The binder, an antibody Fv, covers a patch of strands and adjoining loops on its target, UPF0235 protein C0608_04905 from a Deltaproteobacteria bacterium. This surface mixes leucines and prolines with small polar side chains, lysines and an aspartate. Every structure and binding outcome here is computed, and none has been measured.

Target: MPALPPWLTSSPDGLLLSIWAKPRASRTKLAGERDGALAVALAAPPVDGEANAELVKFFSKLLGTPKKNISVAKGATGRSKTLLISGVSEEEALKILTAY

Starting design: VH: EVQLLESGGGLVQPGGSLRLSCAASGFTFDNTEESWVRQAPGKGLEWVSAIYVDTGKIYYADSVKGRFTISRDNSKNTLYLQMNSLRAEDTAVYYCAKRDIQQPDSDFWGQGTLVTVSS VL: DIVMTQSPDSLAVSLGERATINCKSSQSLKYPNVPGSMLAWYQQKPGQPPKLLIYWADNRASGVPDRFSGSGSGTDFTLTISSLQAEDVAVYYCQQLYTAVRTFGQGTKVEIK

Computed backbone of the complex, before any changes:
């Protein structure tokens, strides 16, 4: 099994995705890596509820899993957030996220 | 209101079998972890087994592997624990517990059913 | 299996005083680059099923009073009851959430002194 990138962890409940979020972007997109996290430009104001909703929407579409399968499991105010993602295999998520 | 009710406990001789049931009412979660936890009289909690409903993944404590089988009937929203080759150390109150995977603070428990394994 | 060891096995604390319960795991419960650690605390009152108090080491579950707090990371964890109330008399358990095969600590009984 290939080594996982630092921003993707497999847990009993699903995949844990470490995010560094940058709000106020013109559109939401992956923006590389930062400090072991997956950097994400967000088309959302810097308000945690709206940023979180935009993240869930974006990854739901990108990974092909319903929004109910994604939650912000740990997300202090600010830019560092952890998503819990179910319904997507480790292999499939890795393919999609590294090929973006 | 979510309610979990265990049943099927009782007195059984060593080497015997029992099947425990845990019926859920009130609502169902789309993606749950459902588990059995036991507590011997006067002792602490011991996790026994779990099933992840969406993936079908199943896990057991080493103490019960090969003897116990967890399963569920989705049409009845009922969790089961088939217990074979029972031993005196399996004597305990058996709780079922359920949680929503995407709500990490979700926490639902039944009242427990007593299993006594004695000659 | 990950072994969870609690200390003390029991303690008696005066009403309104602080109760401190320690839990140690046989291995780290921290995933790389995931804040917090994979540990829960449960309260069990006599004759009742357990109730979740804390998840991921330091997050209070919904409806849990502010006097309960969790701390620690890696292998060493603490549950603190900042001002013990009569209804807090119970046995407290830590549980690791790091592997799908969960394990509980042996429990700590808290009583009023």
């Amino acid at each position: 099994m290939p080594a996982l990138p630092p921003w993707l962890t497999s847990s009993p409940d699903g995949l844990l995705l470490s995010i560094w979020a940058k709000p106020r972007a013109s559109r939401t997109k992956l923006a590389g890596e930062r400090d072991g996290a997956l950097a994400v430009a967000l088309a959302a104001p810097p308000v945690d509820g709206e940023a979180n909703a935009e993240l869930v929407k974006f990854f739901s579409k990108l990974l092909g899993t319903p929004k109910k399968n994604i939650s912000v499991a740990k997300g202090a105010t600010g830019r560092s957030k952890t998503l819990l993602i179910s319904g997507v295999s480790e292999e499939e998520a890795l393919k999609i996220l590294t090929a973006y | 209101e979510v309610q979990l009710l265990e049943s099927g406990g009782g007195l059984v001789q060593p080497g015997g079998s029992l099947r425990l049931s845990c019926a859920a009412s009130g609502f169902t979660f789309d993606n749950t972890e459902e588990s059995w936890v036991r507590q011997a009289p006067g002792k602490g909690l011991e996790w026994v087994s779990a099933i992840y409903v969406d993936t079908g993944k199943i896990y057991y404590a080493d103490s019960v592997k090969g003897r116990f089988t967890i399963s569920r009937d989705n049409s009845k929203n009922t969790l089961y624990l088939q217990m074979n080759s029972l031993r005196a150390e399996d004597t305990a109150v058996y709780y079922c517990a359920k949680r929503d995977i995407q709500q990490p603070d979700s926490d639902f428990w039944g009242q427990g059913t007593l299993v006594t394994v004695s000659s | 299996d990950i072994v969870m060891t609690q200390s003390p096995d029991s303690l008696a604390v005066s009403l309104g005083e602080r109760a401190t319960i320690n839990c140690k795991s046989s291995q780290s419960l921290k995933y790389p680059n995931v804040p917090g650690s994979m540990l829960a605390w449960y309260q069990q009152k006599p004759g009742q099923p357990p109730k979740l108090l804390i998840y991921w080491a330091d997050n209070r579950a919904s409806g849990v009073p502010d006097r309960f707090s969790g701390s620690g990371s890696g292998t060493d964890f603490t549950l603190t009851i900042s001002s013990l109330q009569a209804e807090d008399v119970a046995v407290y358990y830590c549980q690791q959430l790091y592997t799908a095969v969960r394990t509980f600590g042996q429990g700590t009984k808290v009583e009023i002194k």

Numbering runs sequentially along each chain rather than following an antibody scheme. Binder residues are marked VH or VL, and each round starts from the best design so far.

## Round 1

VH Tyr52, in CDR-H2, rests against target Pro12 and Asp13 and hydrogen-bonds to the aspartate. What verdict describes the predicted effect of VH p.Tyr52Ser on binding?

Decline. Serine keeps no steady contact, and a new hydrogen bond from VH Asn31 to target Asn69 does not compensate. Serine is probably too short to reach the target loop, and tyrosine stays.

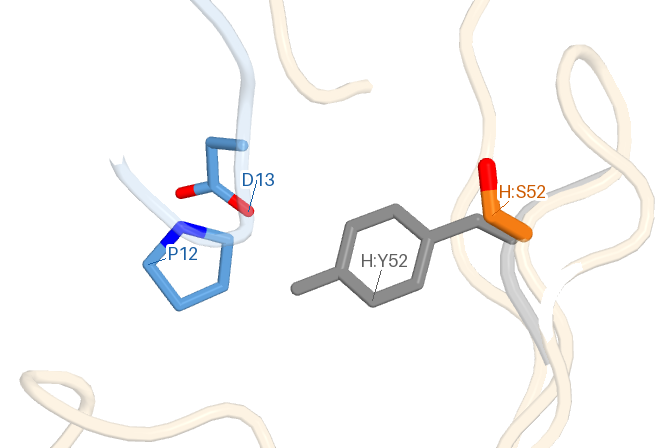
VH p.Tyr52Ser is shown by target Pro12 and Asp13, with the old side chain gray, the new one orange and target residues blue. Here and below, any dashes link polar atoms that lie close in one sampled model; the text counts only contacts that most of the models share.

## Round 2

VH Asp54, also in CDR-H2, has no lasting contact with the target. Does VH p.Asp54Tyr reduce the binder's affinity?

No, predicted affinity seems steady. Tyrosine hydrogen-bonds to target Asn69 and lies against target Gly87, but these contacts may only repay the cost of displacing water. The replacement is not kept.

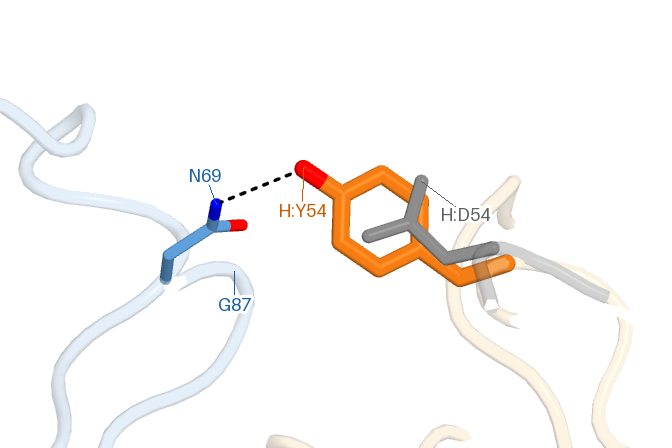
VH p.Asp54Tyr is shown with target Asn69 and Gly87.

## Round 3

VH Arg99, in CDR-H3, forms a salt bridge with target Asp13. With VH p.Arg99His, would the binder hold the target more firmly?

No, less firmly, according to the prediction. Histidine makes no stable contact. Being shorter and mostly uncharged, it is probably a poor partner for the carboxylate, and arginine stays.

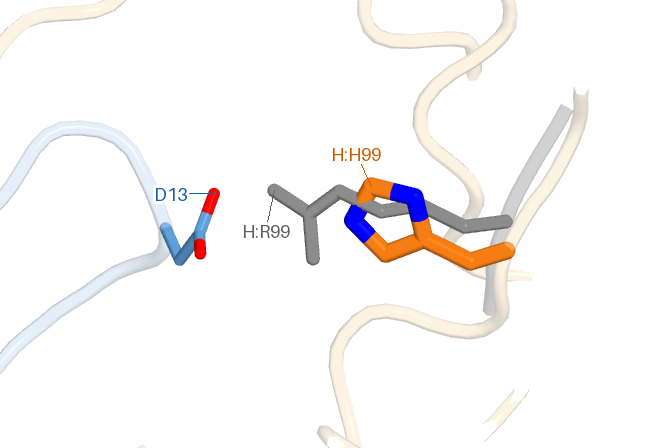
VH p.Arg99His is shown with target Asp13.

## Round 4

VH Gln102, in CDR-H3, nestles among target Asn69, Ile70, Ser71 and Leu84. It hydrogen-bonds to the target backbone at Asn69 and Ser71, and to the side chains of target Ser71 and Ser86. Does VH p.Gln102Gly enhance binding?

No, it reduces predicted binding. Glycine only grazes the target from Lys68 to Ser71. Losing both packing and hydrogen bonds likely explains the decline, and the replacement is dropped.

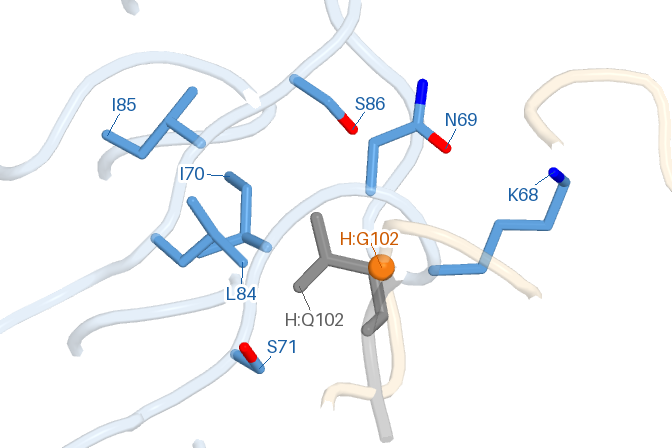
VH p.Gln102Gly is shown with target Lys68 to Ser71 and Leu84 to Ser86.

## Round 5

VL Pro35, in CDR-L1, leans on target Lys74. Is binding enhanced by VL p.Pro35Met?

Yes, predicted binding is enhanced. Methionine lies along target Lys74, Gly75, Ser80 and Lys81. VL Val34 now touches target Thr9, while VL Asn59 and the backbone of VL Trp56 hydrogen-bond to target Lys74. Exchanging rigid proline for a flexible residue may extend the loop's reach and let its neighbours settle. This becomes the best design so far.

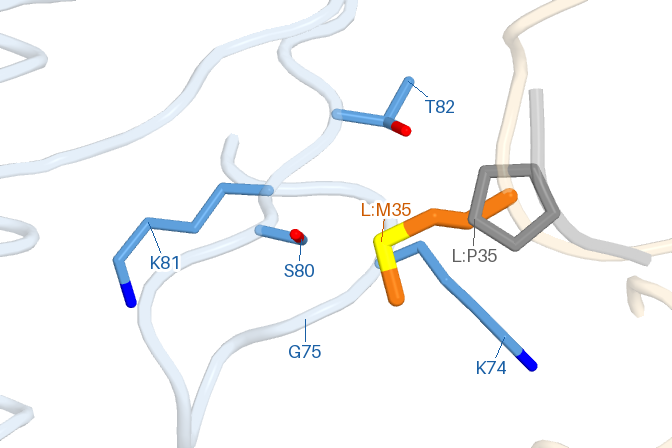
VL p.Pro35Met is shown with target Lys74, Gly75 and Ser80 to Thr82.

## Round 6

VL Thr99, in CDR-L3, just brushes target Pro12. Suppose VL p.Thr99Ser were present: would this be a poorer binder?

No, it is predicted to be about as good as before. Serine brushes the same proline, suggesting that threonine's methyl group contributes little. The replacement is not adopted in this round.

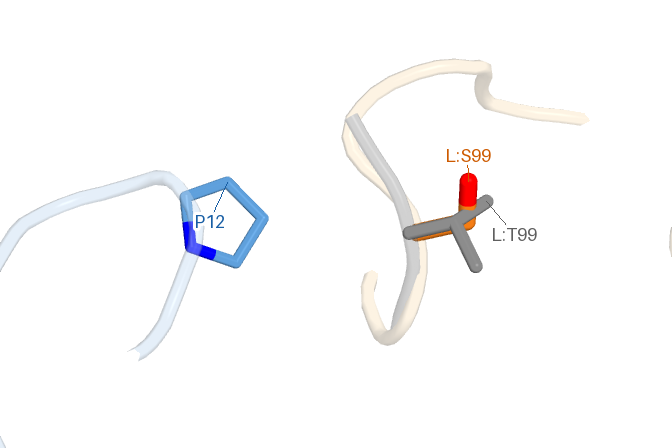
VL p.Thr99Ser is shown with target Pro12.

## Round 7

VL Tyr31, in CDR-L1, covers target Thr9, Ser11 and Leu16. What is the predicted binding consequence of VL p.Tyr31His?

None. The smaller ring retains only the contact with target Thr9, and VL Trp56 loses its backbone hydrogen bond to target Lys74 and its contact with target Thr82. The contacts do not explain why these losses are tolerated. Tyrosine stays.

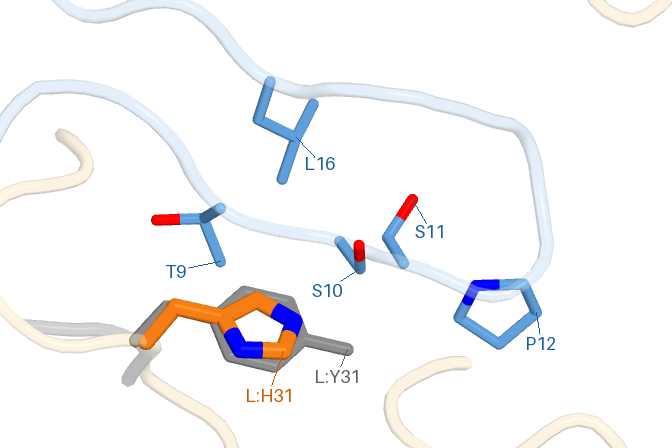
VL p.Tyr31His is shown with target Thr9 to Pro12 and Leu16.

## Round 8

VL Asn33 touches target Pro6 and hydrogen-bonds through its backbone to target Ser18. VL Asp58 forms a salt bridge with target Lys74, and VL Ala100 sits against target Pro12. Do VL p.Asn33Tyr, p.Asp58Met and p.Ala100Phe together reduce affinity?

Yes, predicted affinity falls sharply, and the binder can no longer be placed reliably on the target. Removing a charge partner while adding bulky rings could spoil the fit, but no single replacement can be blamed. All are discarded.

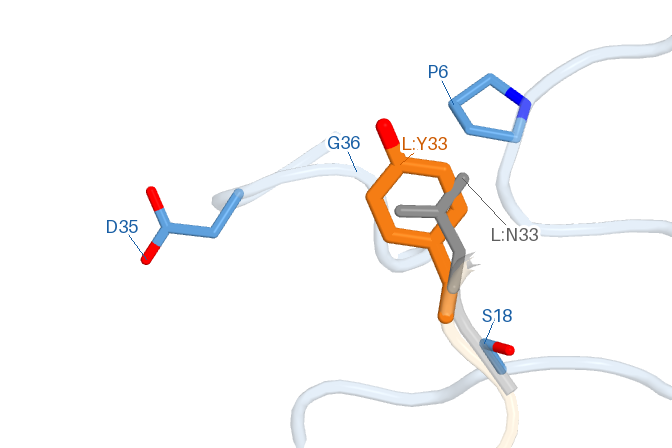
VL p.Asn33Tyr is shown with target Pro6, Ser18, Asp35 and Gly36.

## Round 9

VH Gln102 lies against target Asn69, Ile70 and Leu84, with hydrogen bonds to the target's backbone, Ser71 and Ser86. VL Met38 has no steady contact, and VL Thr99 skims target Pro12. With VH p.Gln102His, VL p.Met38Leu and VL p.Thr99Ser, would the binder hold on more firmly?

Yes, it is predicted to hold more firmly. On the target, histidine keeps hydrogen bonds to Ser71, Ser86 and the Asn69 backbone, and its packing extends to Ser71 and Ile85. VH Asn31 gains a hydrogen bond to target Asn69, and VH Ile101 meets target Leu84. VL Leu38 makes no steady contact, and VL Ser99 still skims the proline.

A polar ring may fill this site better, though its effect is not isolated. All three replacements are carried forward.

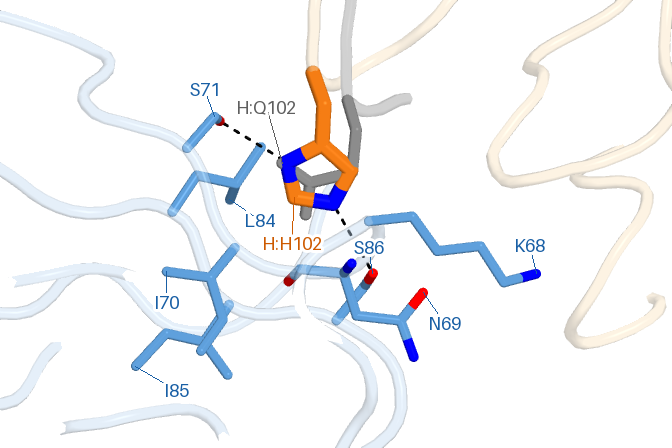
VH p.Gln102His is shown with target Lys68 to Ser71 and Leu84 to Ser86.

## Round 10

VH Asp54 still lacks a steady partner on the target. Does VH p.Asp54Ser enhance binding?

No, predicted binding is essentially unaltered. Serine finds no partner either, so the charge here seems to matter little. Aspartate stays.

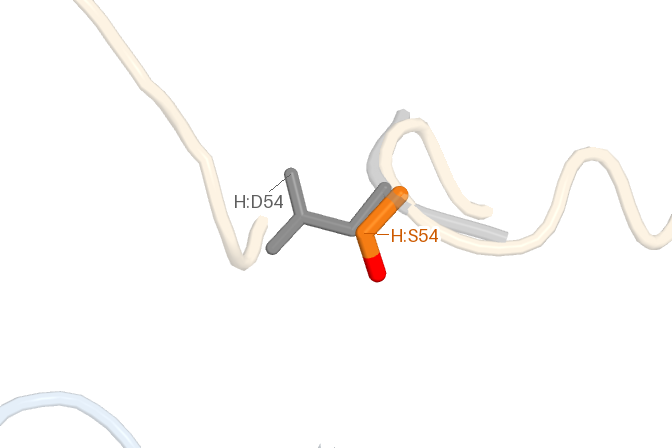
VH p.Asp54Ser is shown with no target residue close enough to draw.

## Round 11

VH Asp100 lies in CDR-H3 without consistently touching the target. Is binding enhanced by VH p.Asp100Val?

No, it is essentially unaltered in the prediction. Valine makes no steady contact either. VL Asn59 gains a hydrogen bond to the backbone of target Ala73 while VH Ile101 leaves target Leu84, shifts that may cancel. The replacement is not kept.

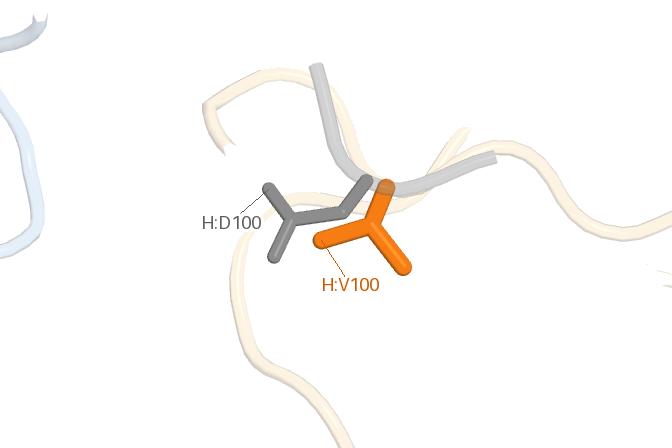
VH p.Asp100Val is shown with no target residue in drawing range.

## Round 12

VH Asn31, in CDR-H1, hydrogen-bonds to target Asn69 and Ser86. VL Asn33 contacts target Pro6 and Ser18, and VL Met35 spans target Lys74, Gly75, Ser80 and Lys81. Suppose VH p.Asn31Tyr, VL p.Asn33Leu and VL p.Met35Phe were present: would this be a poorer binder?

Yes, a poorer one is predicted. VH Tyr31 rests on both former partners but hydrogen-bonds only to target Asn69, while VL Leu33 preserves the old contacts. VL Phe35 packs only against target Ser80, with its backbone bonding to target Thr82, and VL Asn59 loses its hydrogen bond to target Lys74. Thinner contact around that lysine may contribute, but the effects cannot be separated. None is kept.

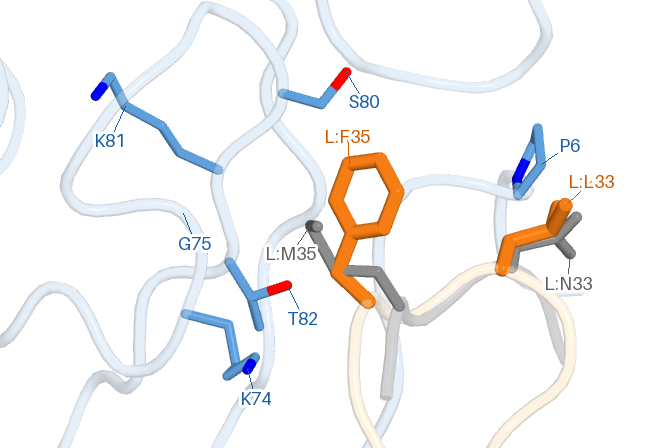
VL p.Met35Phe and p.Asn33Leu are shown with target Pro6, Lys74, Gly75 and Ser80 to Thr82.

## Round 13

VL Met35 lies along target Lys74, Gly75, Ser80 and Lys81, VL Asn59 hydrogen-bonds to target Lys74, and VL Tyr98 grazes target Pro12. What verdict sums up the predicted binding consequence of VL p.Met35Asp, p.Asn59Thr and p.Tyr98Glu?

None. VL Asp35 hydrogen-bonds to target Ser80, VL Thr59 and VL Glu98 only brush their predecessors' partners, and VL Trp56 loses contact with target Ala73. The new bond and added negative charge near the target's lysines may offset the lost packing. The best design so far stands.

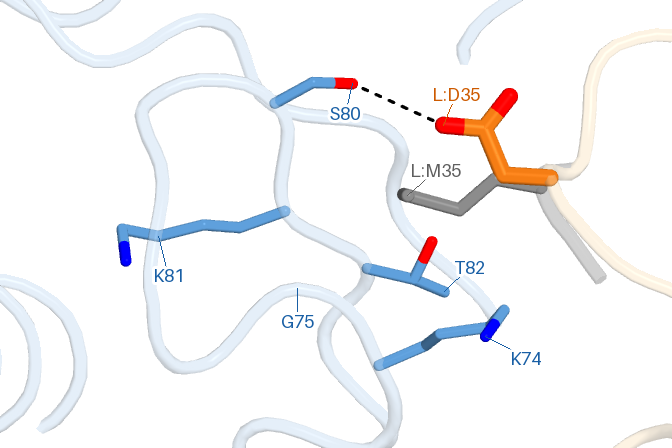
VL p.Met35Asp is shown with target Lys74, Gly75 and Ser80 to Thr82.

## Round 14

VH Tyr52 still lies against target Pro12 and Asp13, hydrogen-bonding to the latter. Does VH p.Tyr52Trp reduce affinity?

No, computed affinity seems steady. Tryptophan rests on target Pro12 and hydrogen-bonds to its backbone and to target Asp13. Either large aromatic donor apparently supplies the reach that serine lacks. With no clear gain, tyrosine stays.

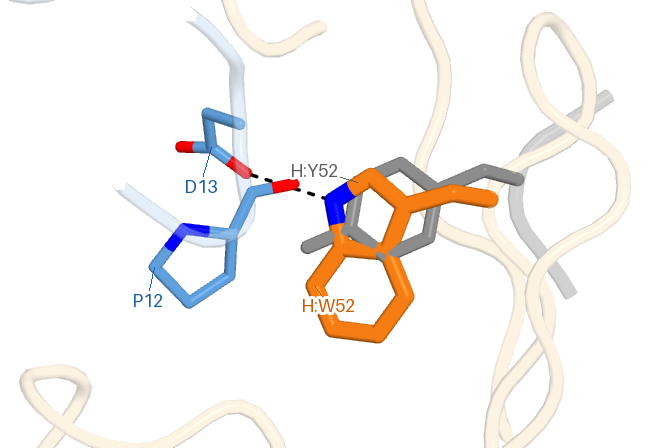
VH p.Tyr52Trp is shown with target Pro12 and Asp13.

## Round 15

VH His102 packs and hydrogen-bonds among target Asn69 to Ser71 and Leu84 to Ser86. VL Asp58 pairs with target Lys74, and VL Tyr98 lightly touches target Pro12. With VH p.His102Tyr, VL p.Asp58Trp and VL p.Tyr98Val, would the binder hold on more firmly?

No, it is predicted to hold far less firmly, and no dependable bound arrangement emerges. Crowding by the larger rings and loss of the salt bridge are plausible causes, neither tested alone. The set is discarded.

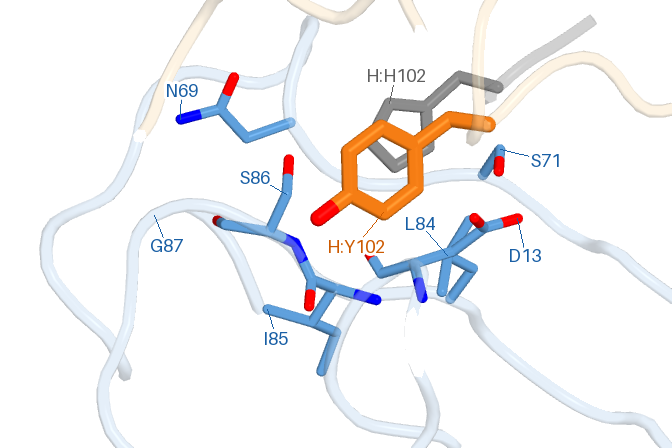
VH p.His102Tyr is laid onto the earlier design's pose, with target Asp13, Asn69, Ser71 and Leu84 to Gly87.

## Round 16

VL Asn59, in CDR-L2, hydrogen-bonds to target Lys74. Does VL p.Asn59Lys enhance binding?

No, modelled binding is about the same. The new lysine only grazes target Lys74, and VL Met35 slips off target Gly75. The hydrogen bond seems dispensable, perhaps because VL Asp58 still pairs with the target lysine. Asparagine stays.

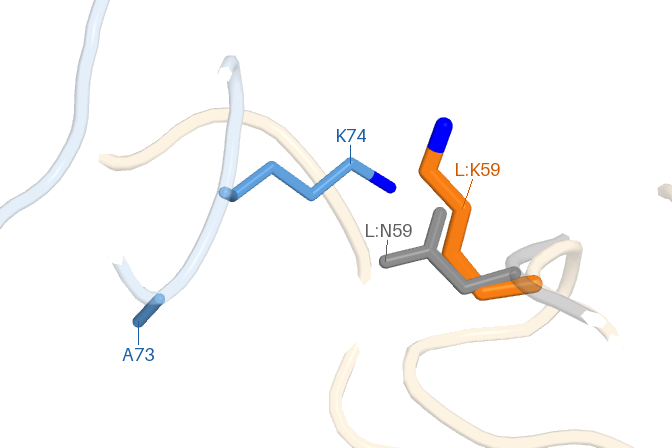
VL p.Asn59Lys is shown with target Ala73 and Lys74.

## Round 17

VH Arg99 and VL Arg102 both form salt bridges with target Asp13, while VL Asn33 contacts target Pro6 and Ser18. Is binding enhanced by VH p.Arg99Phe with VL p.Asn33Ser and VL p.Arg102Gly?

No, predicted binding is greatly diminished, and the complex is too uncertain to assign contacts. Depriving target Asp13 of its positive partners is a likely cause, consistent with round 3, although each replacement's share is unknown. None is kept.

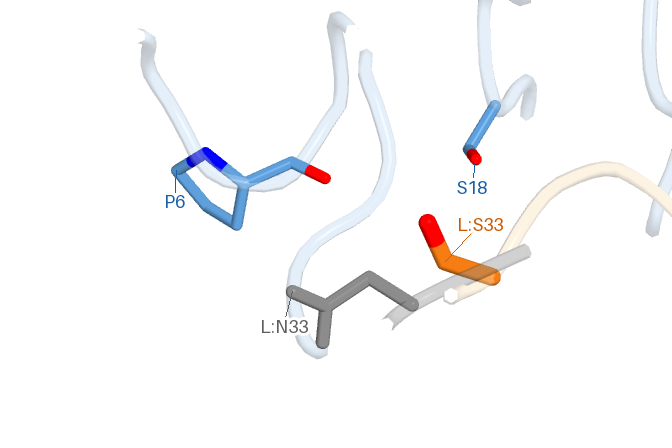
VL p.Asn33Ser is laid onto the earlier design's pose, with target Pro6 and Ser18.

## Round 18

VH Ser106, in CDR-H3, makes no sustained contact with the target. Suppose VH p.Ser106Lys were present: would this be a poorer binder?

No, it is predicted to be a better one. Lysine has no steady target partner either, so the contacts do not explain the gain. An indirect effect on loop shape or charge is possible. The replacement is kept.

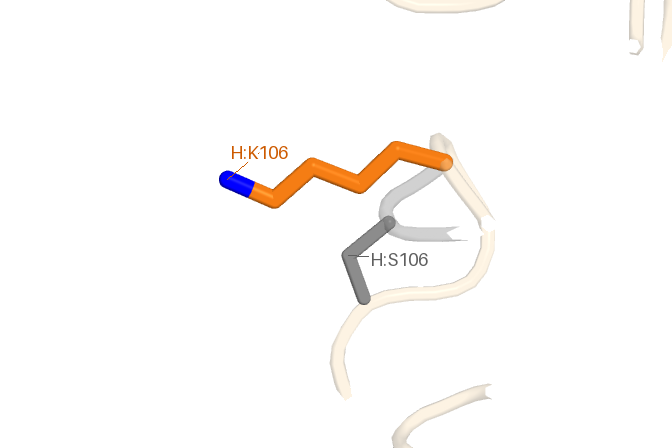
VH p.Ser106Lys is shown with no target residue near enough to draw.

## The design and its target

The overall best design carries VH p.Gln102His and p.Ser106Lys with VL p.Pro35Met, p.Met38Leu and p.Thr99Ser. It is predicted to bind far better than the start, and its interface is modelled with confidence.

Final design: VH: EVQLLESGGGLVQPGGSLRLSCAASGFTFDNTEESWVRQAPGKGLEWVSAIYVDTGKIYYADSVKGRFTISRDNSKNTLYLQMNSLRAEDTAVYYCAKRDIHQPDKDFWGQGTLVTVSS VL: DIVMTQSPDSLAVSLGERATINCKSSQSLKYPNVMGSLLAWYQQKPGQPPKLLIYWADNRASGVPDRFSGSGSGTDFTLTISSLQAEDVAVYYCQQLYSAVRTFGQGTKVEIK

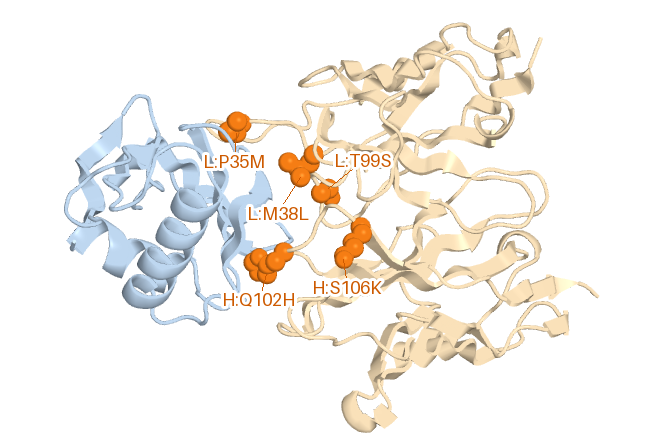
The whole final complex is shown with the target pale blue, the binder pale orange and side chains that differ from the start as orange spheres.

The predictions favor matching the target's charges: VH Arg99 and VL Arg102 at target Asp13, VL Asp58 at target Lys74, and VH Asp30 at target Lys68. Of these, only VH Arg99 is tested alone. Beside target Pro12 and Asp13, they favor a large aromatic hydrogen-bond donor, tyrosine or tryptophan, at VH position 52.

At VH position 102 they favor a medium-sized polar side chain that both packs and hydrogen-bonds between target Ser71 and Ser86, with histidine in the best combination. At VL position 35, methionine reaching toward target Ser80 is preferred to proline, though aspartate is tolerated alongside other replacements. Lysine is favored at VH position 106 for no evident structural reason. The single replacements tried at VH positions 54 and 100 and VL positions 31, 59 and 99 make little difference.

The predictions argue against cutting back the side chains at VH positions 52, 99 and 102, and most strongly against combinations that remove salt bridges to target Asp13 or Lys74 while adding bulky aromatic rings.